The target is an HTH cro/C1-type domain-containing protein. Its binding site is a surface of beta strands and adjoining loops, where hydrophobic side chains lie among polar and charged ones.

Target sequence: MDKISLSTLGQHLQQLRTTRGWSLSQLASMAGIAKSNLSRLEQGNGNPTLDTLWRLAVHLEVPFGTLVAPISAPLDEDGVQVQLLDQGRDKPPVDVYWMRCAPWTERQAEAHTPGARENITVISGQLAVGPINAIQTVSAGETISFDADQMHSYRTEESWATLMMTIVYLRGEAPHT

The starting design is a 63-residue minibinder that lays two helices across this site: GDDDDFEDEVERFLREFEKGFKEALSKDSELDEESIEALARRIARGVREFLRERFRRRRRRRR

Nothing here was measured experimentally; all structures and binding effects are computed predictions. Each candidate carries replacements in the binder and is compared with the baseline, the best design so far.

Problem. What does isoleucine in place of Gly46, in the second helix, do?

Solution. Predicted affinity rises. Glycine makes no lasting contact, whereas isoleucine rests against the target's Asp86, probably filling empty space. This candidate becomes the baseline.

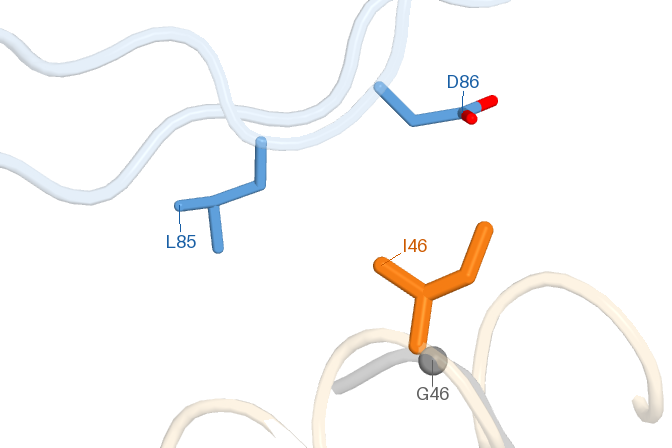
Isoleucine (orange) in place of Gly46 (gray), with target Leu85 and Asp86 (blue). Throughout, dashed lines are the polar contacts of just the one model drawn; only those that persist from model to model count as bonds in the text.

Problem. How does phenylalanine in place of Arg42, in the second helix, fare?

Solution. Predicted affinity falls sharply. The ring reaches target Gln87, Gly88 and Val94, but the salt bridges to Asp86 and Asp90 vanish and contacts shift elsewhere. This acidic patch appears to prefer a positive charge.

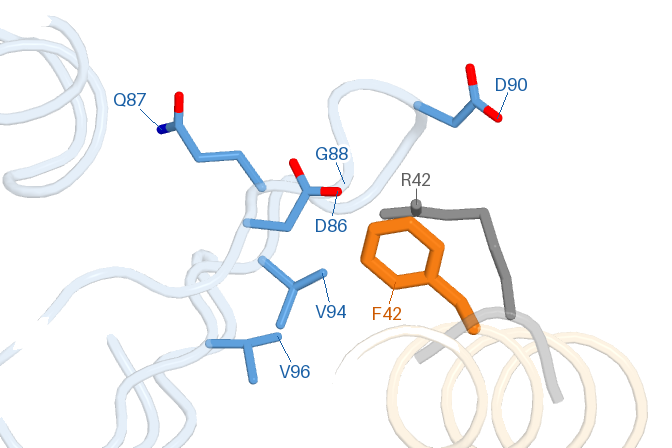
Phenylalanine in place of Arg42, with target Asp86, Gln87, Asp90 and Val94.

Problem. What follows from glutamine in place of Phe17, in the first helix?

Solution. The candidate is expected to be a much weaker binder. Phenylalanine covers target Thr121, Met164 and Thr166, while glutamine keeps only Thr121, suggesting that broad packing matters here.

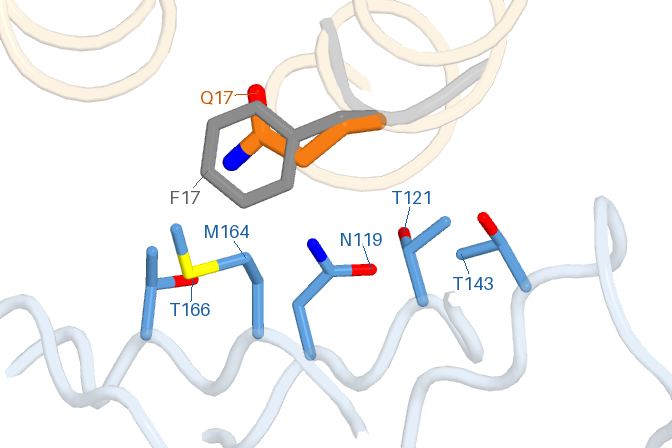
Glutamine in place of Phe17, with target Thr121, Met164 and Thr166.

Problem. What is the effect of proline in place of Arg42?

Solution. Predicted affinity is lower. Proline loses the salt bridges to target Asp86 and Asp90 and forms no stable contact instead. Lost charge pairing probably contributes, though it cannot explain why phenylalanine costs more.

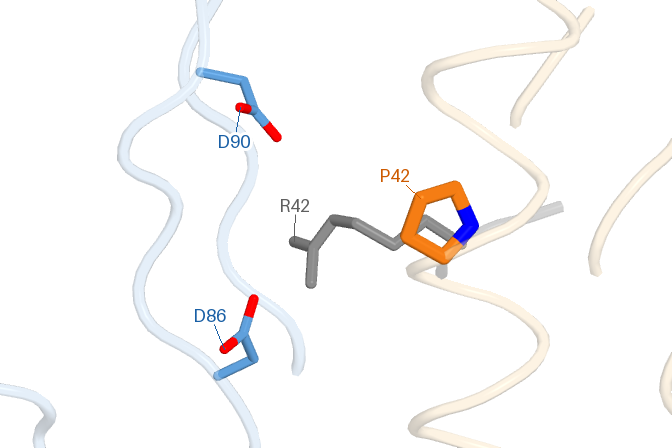
Proline in place of Arg42, with target Asp86 and Asp90.

Problem. How does methionine in place of Phe13, in the first helix, compare?

Solution. It is predicted to be deleterious. The ring spans target Thr121, Ile123 and Met164, but methionine reaches only Ile123. Being hydrophobic is apparently not enough without the ring's breadth.

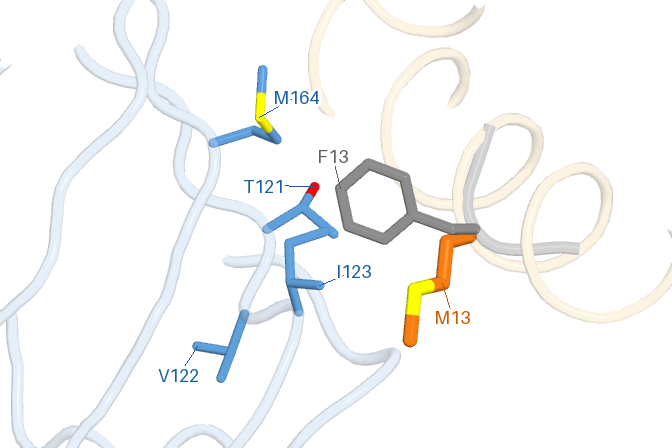
Methionine in place of Phe13, with target Thr121, Ile123 and Met164.

Problem. What happens with histidine in place of Phe17?

Solution. Predicted affinity falls steeply. A smaller, polar ring replaces the one lying on target Thr121, Met164 and Thr166. The candidate cannot be placed reliably on the target, so no new contacts are available to explain the loss.

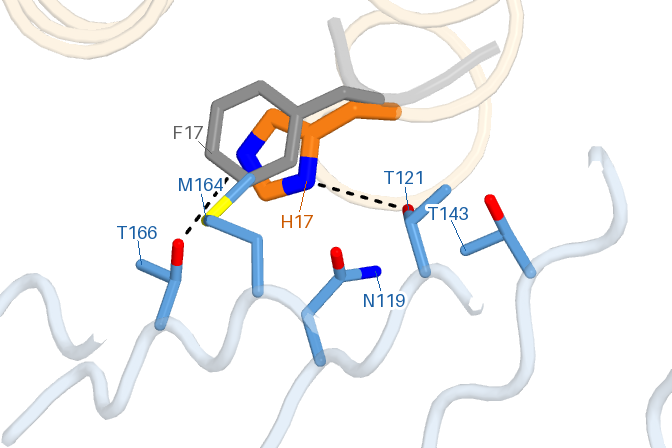
Histidine in place of Phe17, with target Thr121, Met164 and Thr166.

Problem. What does methionine in place of Leu25, late in the first helix, do?

Solution. Predicted affinity falls. Both side chains meet target Val168. Elsewhere, binder Ile46 and Leu51 gain contacts while Phe21 and Arg54 lose some, leaving no clear cause.

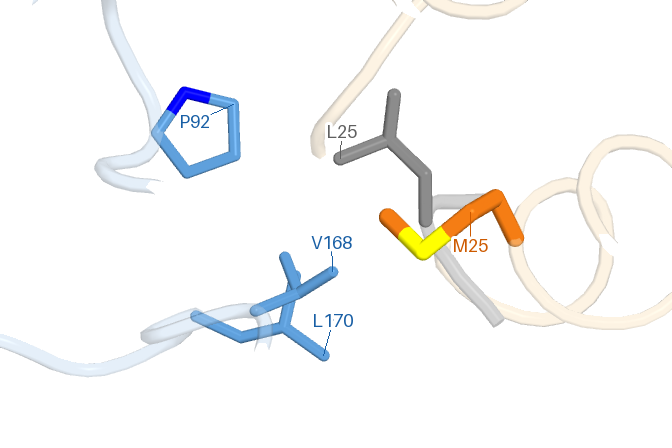
Methionine in place of Leu25, with target Pro92, Val168 and Leu170.

Problem. How does tyrosine in place of Phe17 fare?

Solution. A weaker binder is expected. Tyrosine stays against target Thr121 and Met164 but trades packing with Thr166 for a hydrogen bond. That bond may not repay the cost of accommodating the hydroxyl.

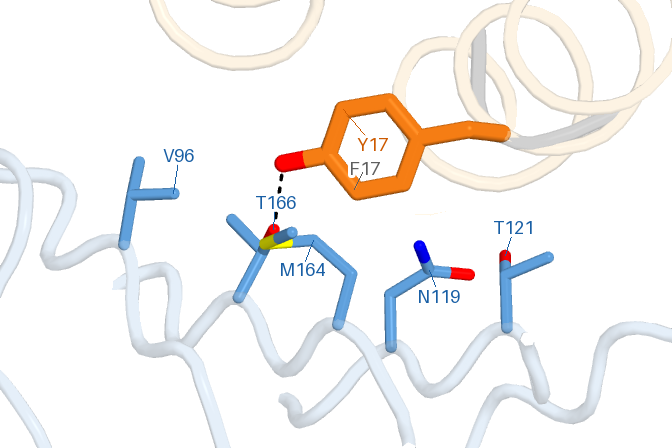
Tyrosine in place of Phe17, with target Thr121, Met164 and Thr166.

Problem. What follows from aspartate in place of Ile43, in the second helix?

Solution. Predicted affinity is far lower. Aspartate still meets target Val96, but brings a negative charge onto that hydrophobic side chain and near Asp86. Repulsion and the cost of shedding water are likely causes.

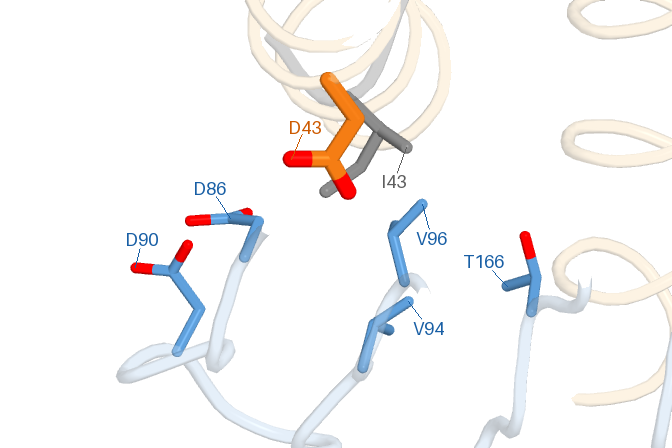
Aspartate in place of Ile43, with target Asp86 and Val96.

Problem. What is the effect of isoleucine in place of Ala24, in the first helix?

Solution. The replacement is predicted to be beneficial. Alanine only grazes target Arg117, Asn119, Ser145 and Leu170; isoleucine settles against them all and Val168, apparently filling a hollow. Binder Glu16 also gains a hydrogen bond to target Thr143. The baseline now carries Ile24 and Ile46.

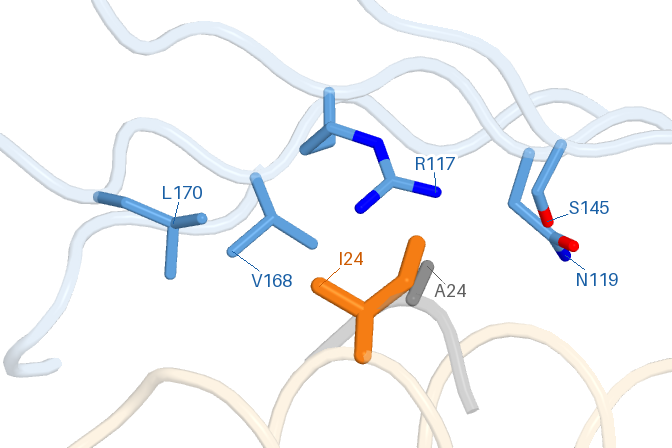
Isoleucine in place of Ala24, with target Arg117, Asn119, Ser145, Val168 and Leu170.

Problem. How does serine in place of Glu16, in the first helix, compare?

Solution. It is predicted to be neutral. Like glutamate, serine hydrogen-bonds to target Thr143, and it also bonds to the backbone of Gly141. The charge seems dispensable, but the baseline keeps Glu16.

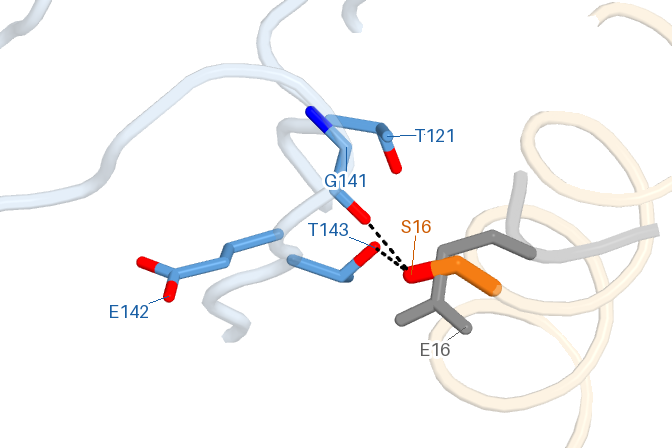
Serine in place of Glu16, with target Gly141 and Thr143.

Problem. What happens with aspartate in place of Glu16?

Solution. Predicted affinity is lower. Glutamate's packing and side-chain hydrogen bond with target Thr143 give way to a bond from the binder's backbone alone. The shorter acid may be poorly positioned in this setting.

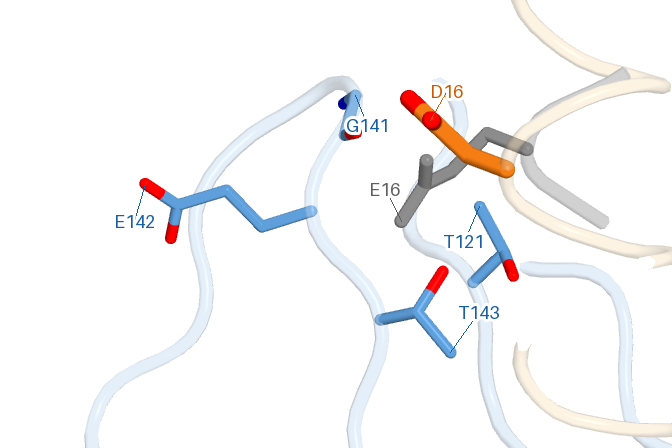
Aspartate in place of Glu16, with target Gly141 and Thr143.

Problem. What comes of combining aspartate in place of Gly20, asparagine in place of Leu25 and glutamate in place of Ile43?

Solution. The combination is predicted to be strongly deleterious, and its bound arrangement is uncertain. In the baseline, Gly20 lies close to target Asn119, Thr143 and Ser145, Leu25 meets target Pro92, and Ile43 covers target Val94 and Val96. Crowding and lost hydrophobic contact are plausible, but no single replacement can be blamed.

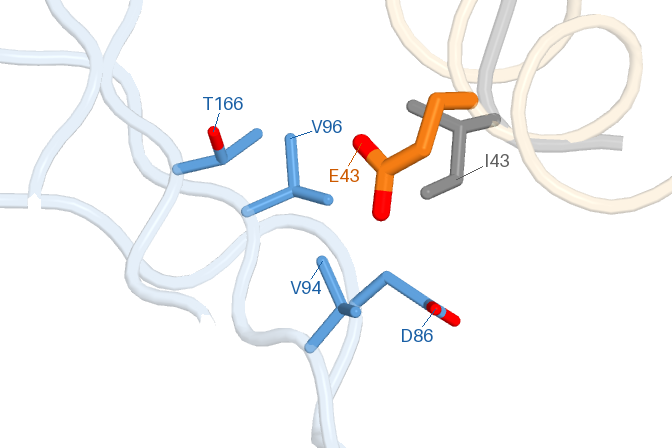
Glutamate in place of Ile43, overlaid on the earlier design's pose, with target Asp86, Val94 and Val96.

Problem. How does a candidate fare with leucine in place of Phe17, serine in place of Asp28 in the loop, and alanine in place of Leu39 in the second helix?

Solution. Predicted affinity falls greatly. Leu17 keeps target Thr121 and Met164 but misses Thr166, Ser28 gives up a salt bridge to target Arg117, and Ala39 scarcely reaches target Asp90. Each smaller side chain loses contact, so all may contribute.

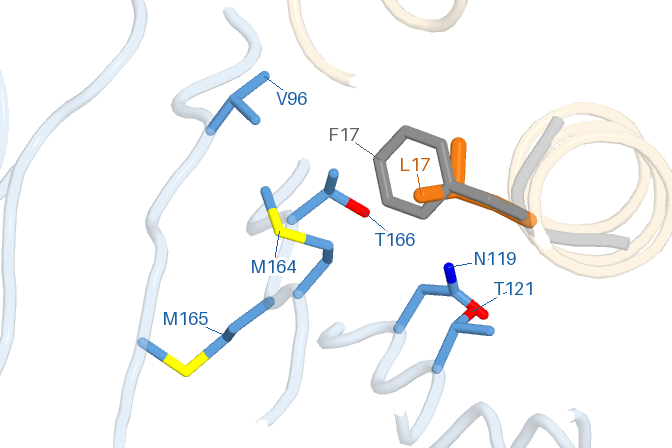
Leucine in place of Phe17, with target Thr121, Met164 and Thr166.

Problem. What results from histidine in place of Phe17 and leucine in place of Phe21 in the first helix, with tyrosine in place of Arg54 in the second?

Solution. Predicted affinity is higher, and all three enter the baseline. His17 keeps phenylalanine's packing partners, adds target Asn119 and Met165, and hydrogen-bonds to Asn119, Thr121 and Thr166. Leu21 only brushes target Thr166, where Phe21 rested. Tyr54 exchanges arginine's contact with target Trp98 for Ile123, Thr162 and a hydrogen bond to Ser124.

Histidine alone is predicted to be very harmful in an earlier baseline, so context seems to matter. The smaller Leu21, one turn away, may give it room to settle, but no candidate isolates that effect.

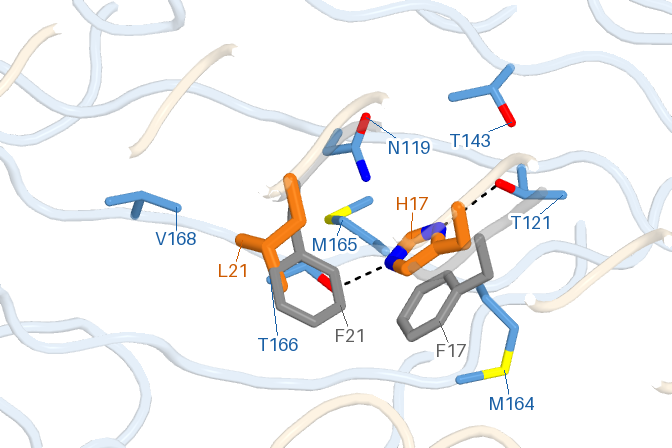
Histidine in place of Phe17 and leucine in place of Phe21, with target Asn119, Thr121, Met164 and Thr166.

Problem. What is the joint effect of glutamate in place of Phe13, phenylalanine in place of Leu21 and alanine in place of Leu39?

Solution. A far weaker binder is expected. Glu13 loses target Gly141 and sets a charge against hydrophobic Ile123, while Ala39 loses target Val94. Phe21 presses on target Asn119 and Thr166 as binder His17 loses its packing with that threonine. The rings may compete for space, though the three effects cannot be separated.

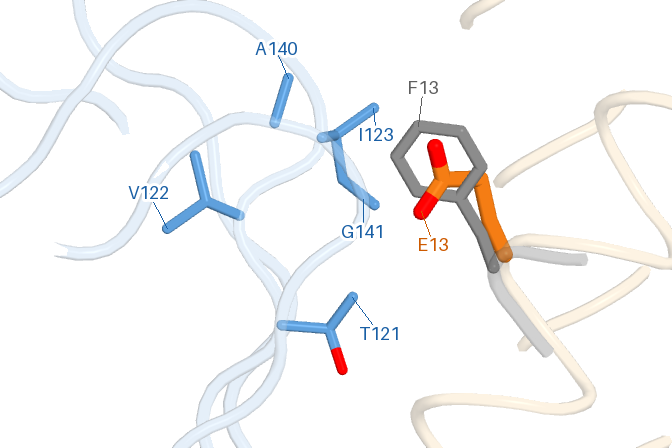
Glutamate in place of Phe13, with target Ile123 and Gly141.

Problem. What happens with aspartate in place of Glu16 and, in the second helix, leucine in place of Phe50 and phenylalanine in place of Tyr54?

Solution. Predicted affinity is essentially unchanged. Asp16 hydrogen-bonds to target Thr143, which glutamate only skims in this baseline. Leu50 keeps target Leu85 and Trp98 but loses Met164. Phe54 gains target Trp98 but forfeits the hydrogen bond to Ser124. Gains and losses may cancel, and the baseline stands.

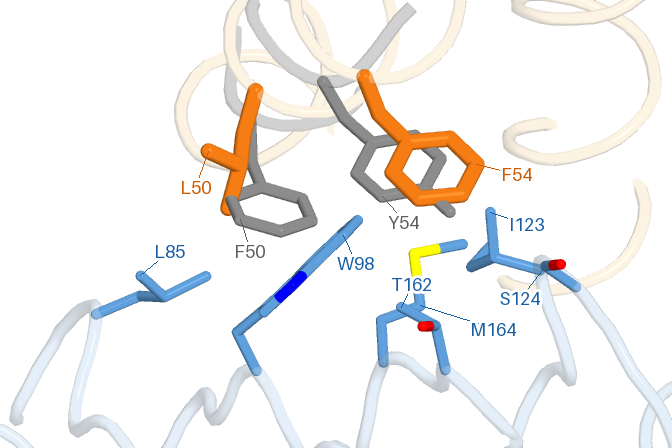
Phenylalanine in place of Tyr54 and leucine in place of Phe50, with target Leu85, Trp98, Ser124 and Met164.

The best design overall carries His17, Leu21, Ile24, Ile46 and Tyr54. Its predicted affinity is far higher than the starting design's, and its interface is modelled with confidence.

Final sequence: GDDDDFEDEVERFLREHEKGLKEILSKDSELDEESIEALARRIARIVREFLREYFRRRRRRRR

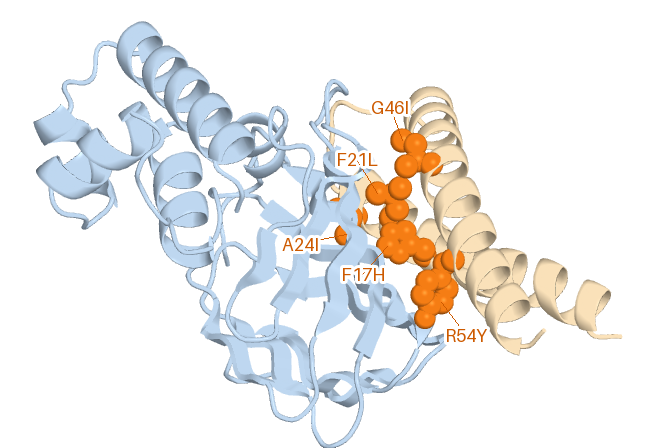
The final complex, with the target pale blue, the binder pale orange and side chains that differ from the start as orange spheres.

Against this target, the predictions favor broad hydrophobic coverage with a few well-placed polar groups. On the binder's first helix, that means an aromatic ring at position 13 against target Ile123, isoleucine at 24 beside target Val168 and Leu170, and leucine at 25. Position 17 does best with a ring spanning target Thr121, Met164 and Thr166: phenylalanine, or a hydrogen-bonding histidine when accompanied by binder Leu21 and Tyr54.

On the second helix, they favor arginine at 42 facing target Asp86 and Asp90, with branched hydrophobic side chains at 43 and 46. Leucine at 39, a hydrophobic residue at 50 and an aromatic one at 54 complete the modelled interface, though these are varied only in combinations. The predictions argue against losing the positive charge at 42, placing an acid at 43, shrinking side chains that already pack well, and assuming that a replacement behaves alike among different neighbors.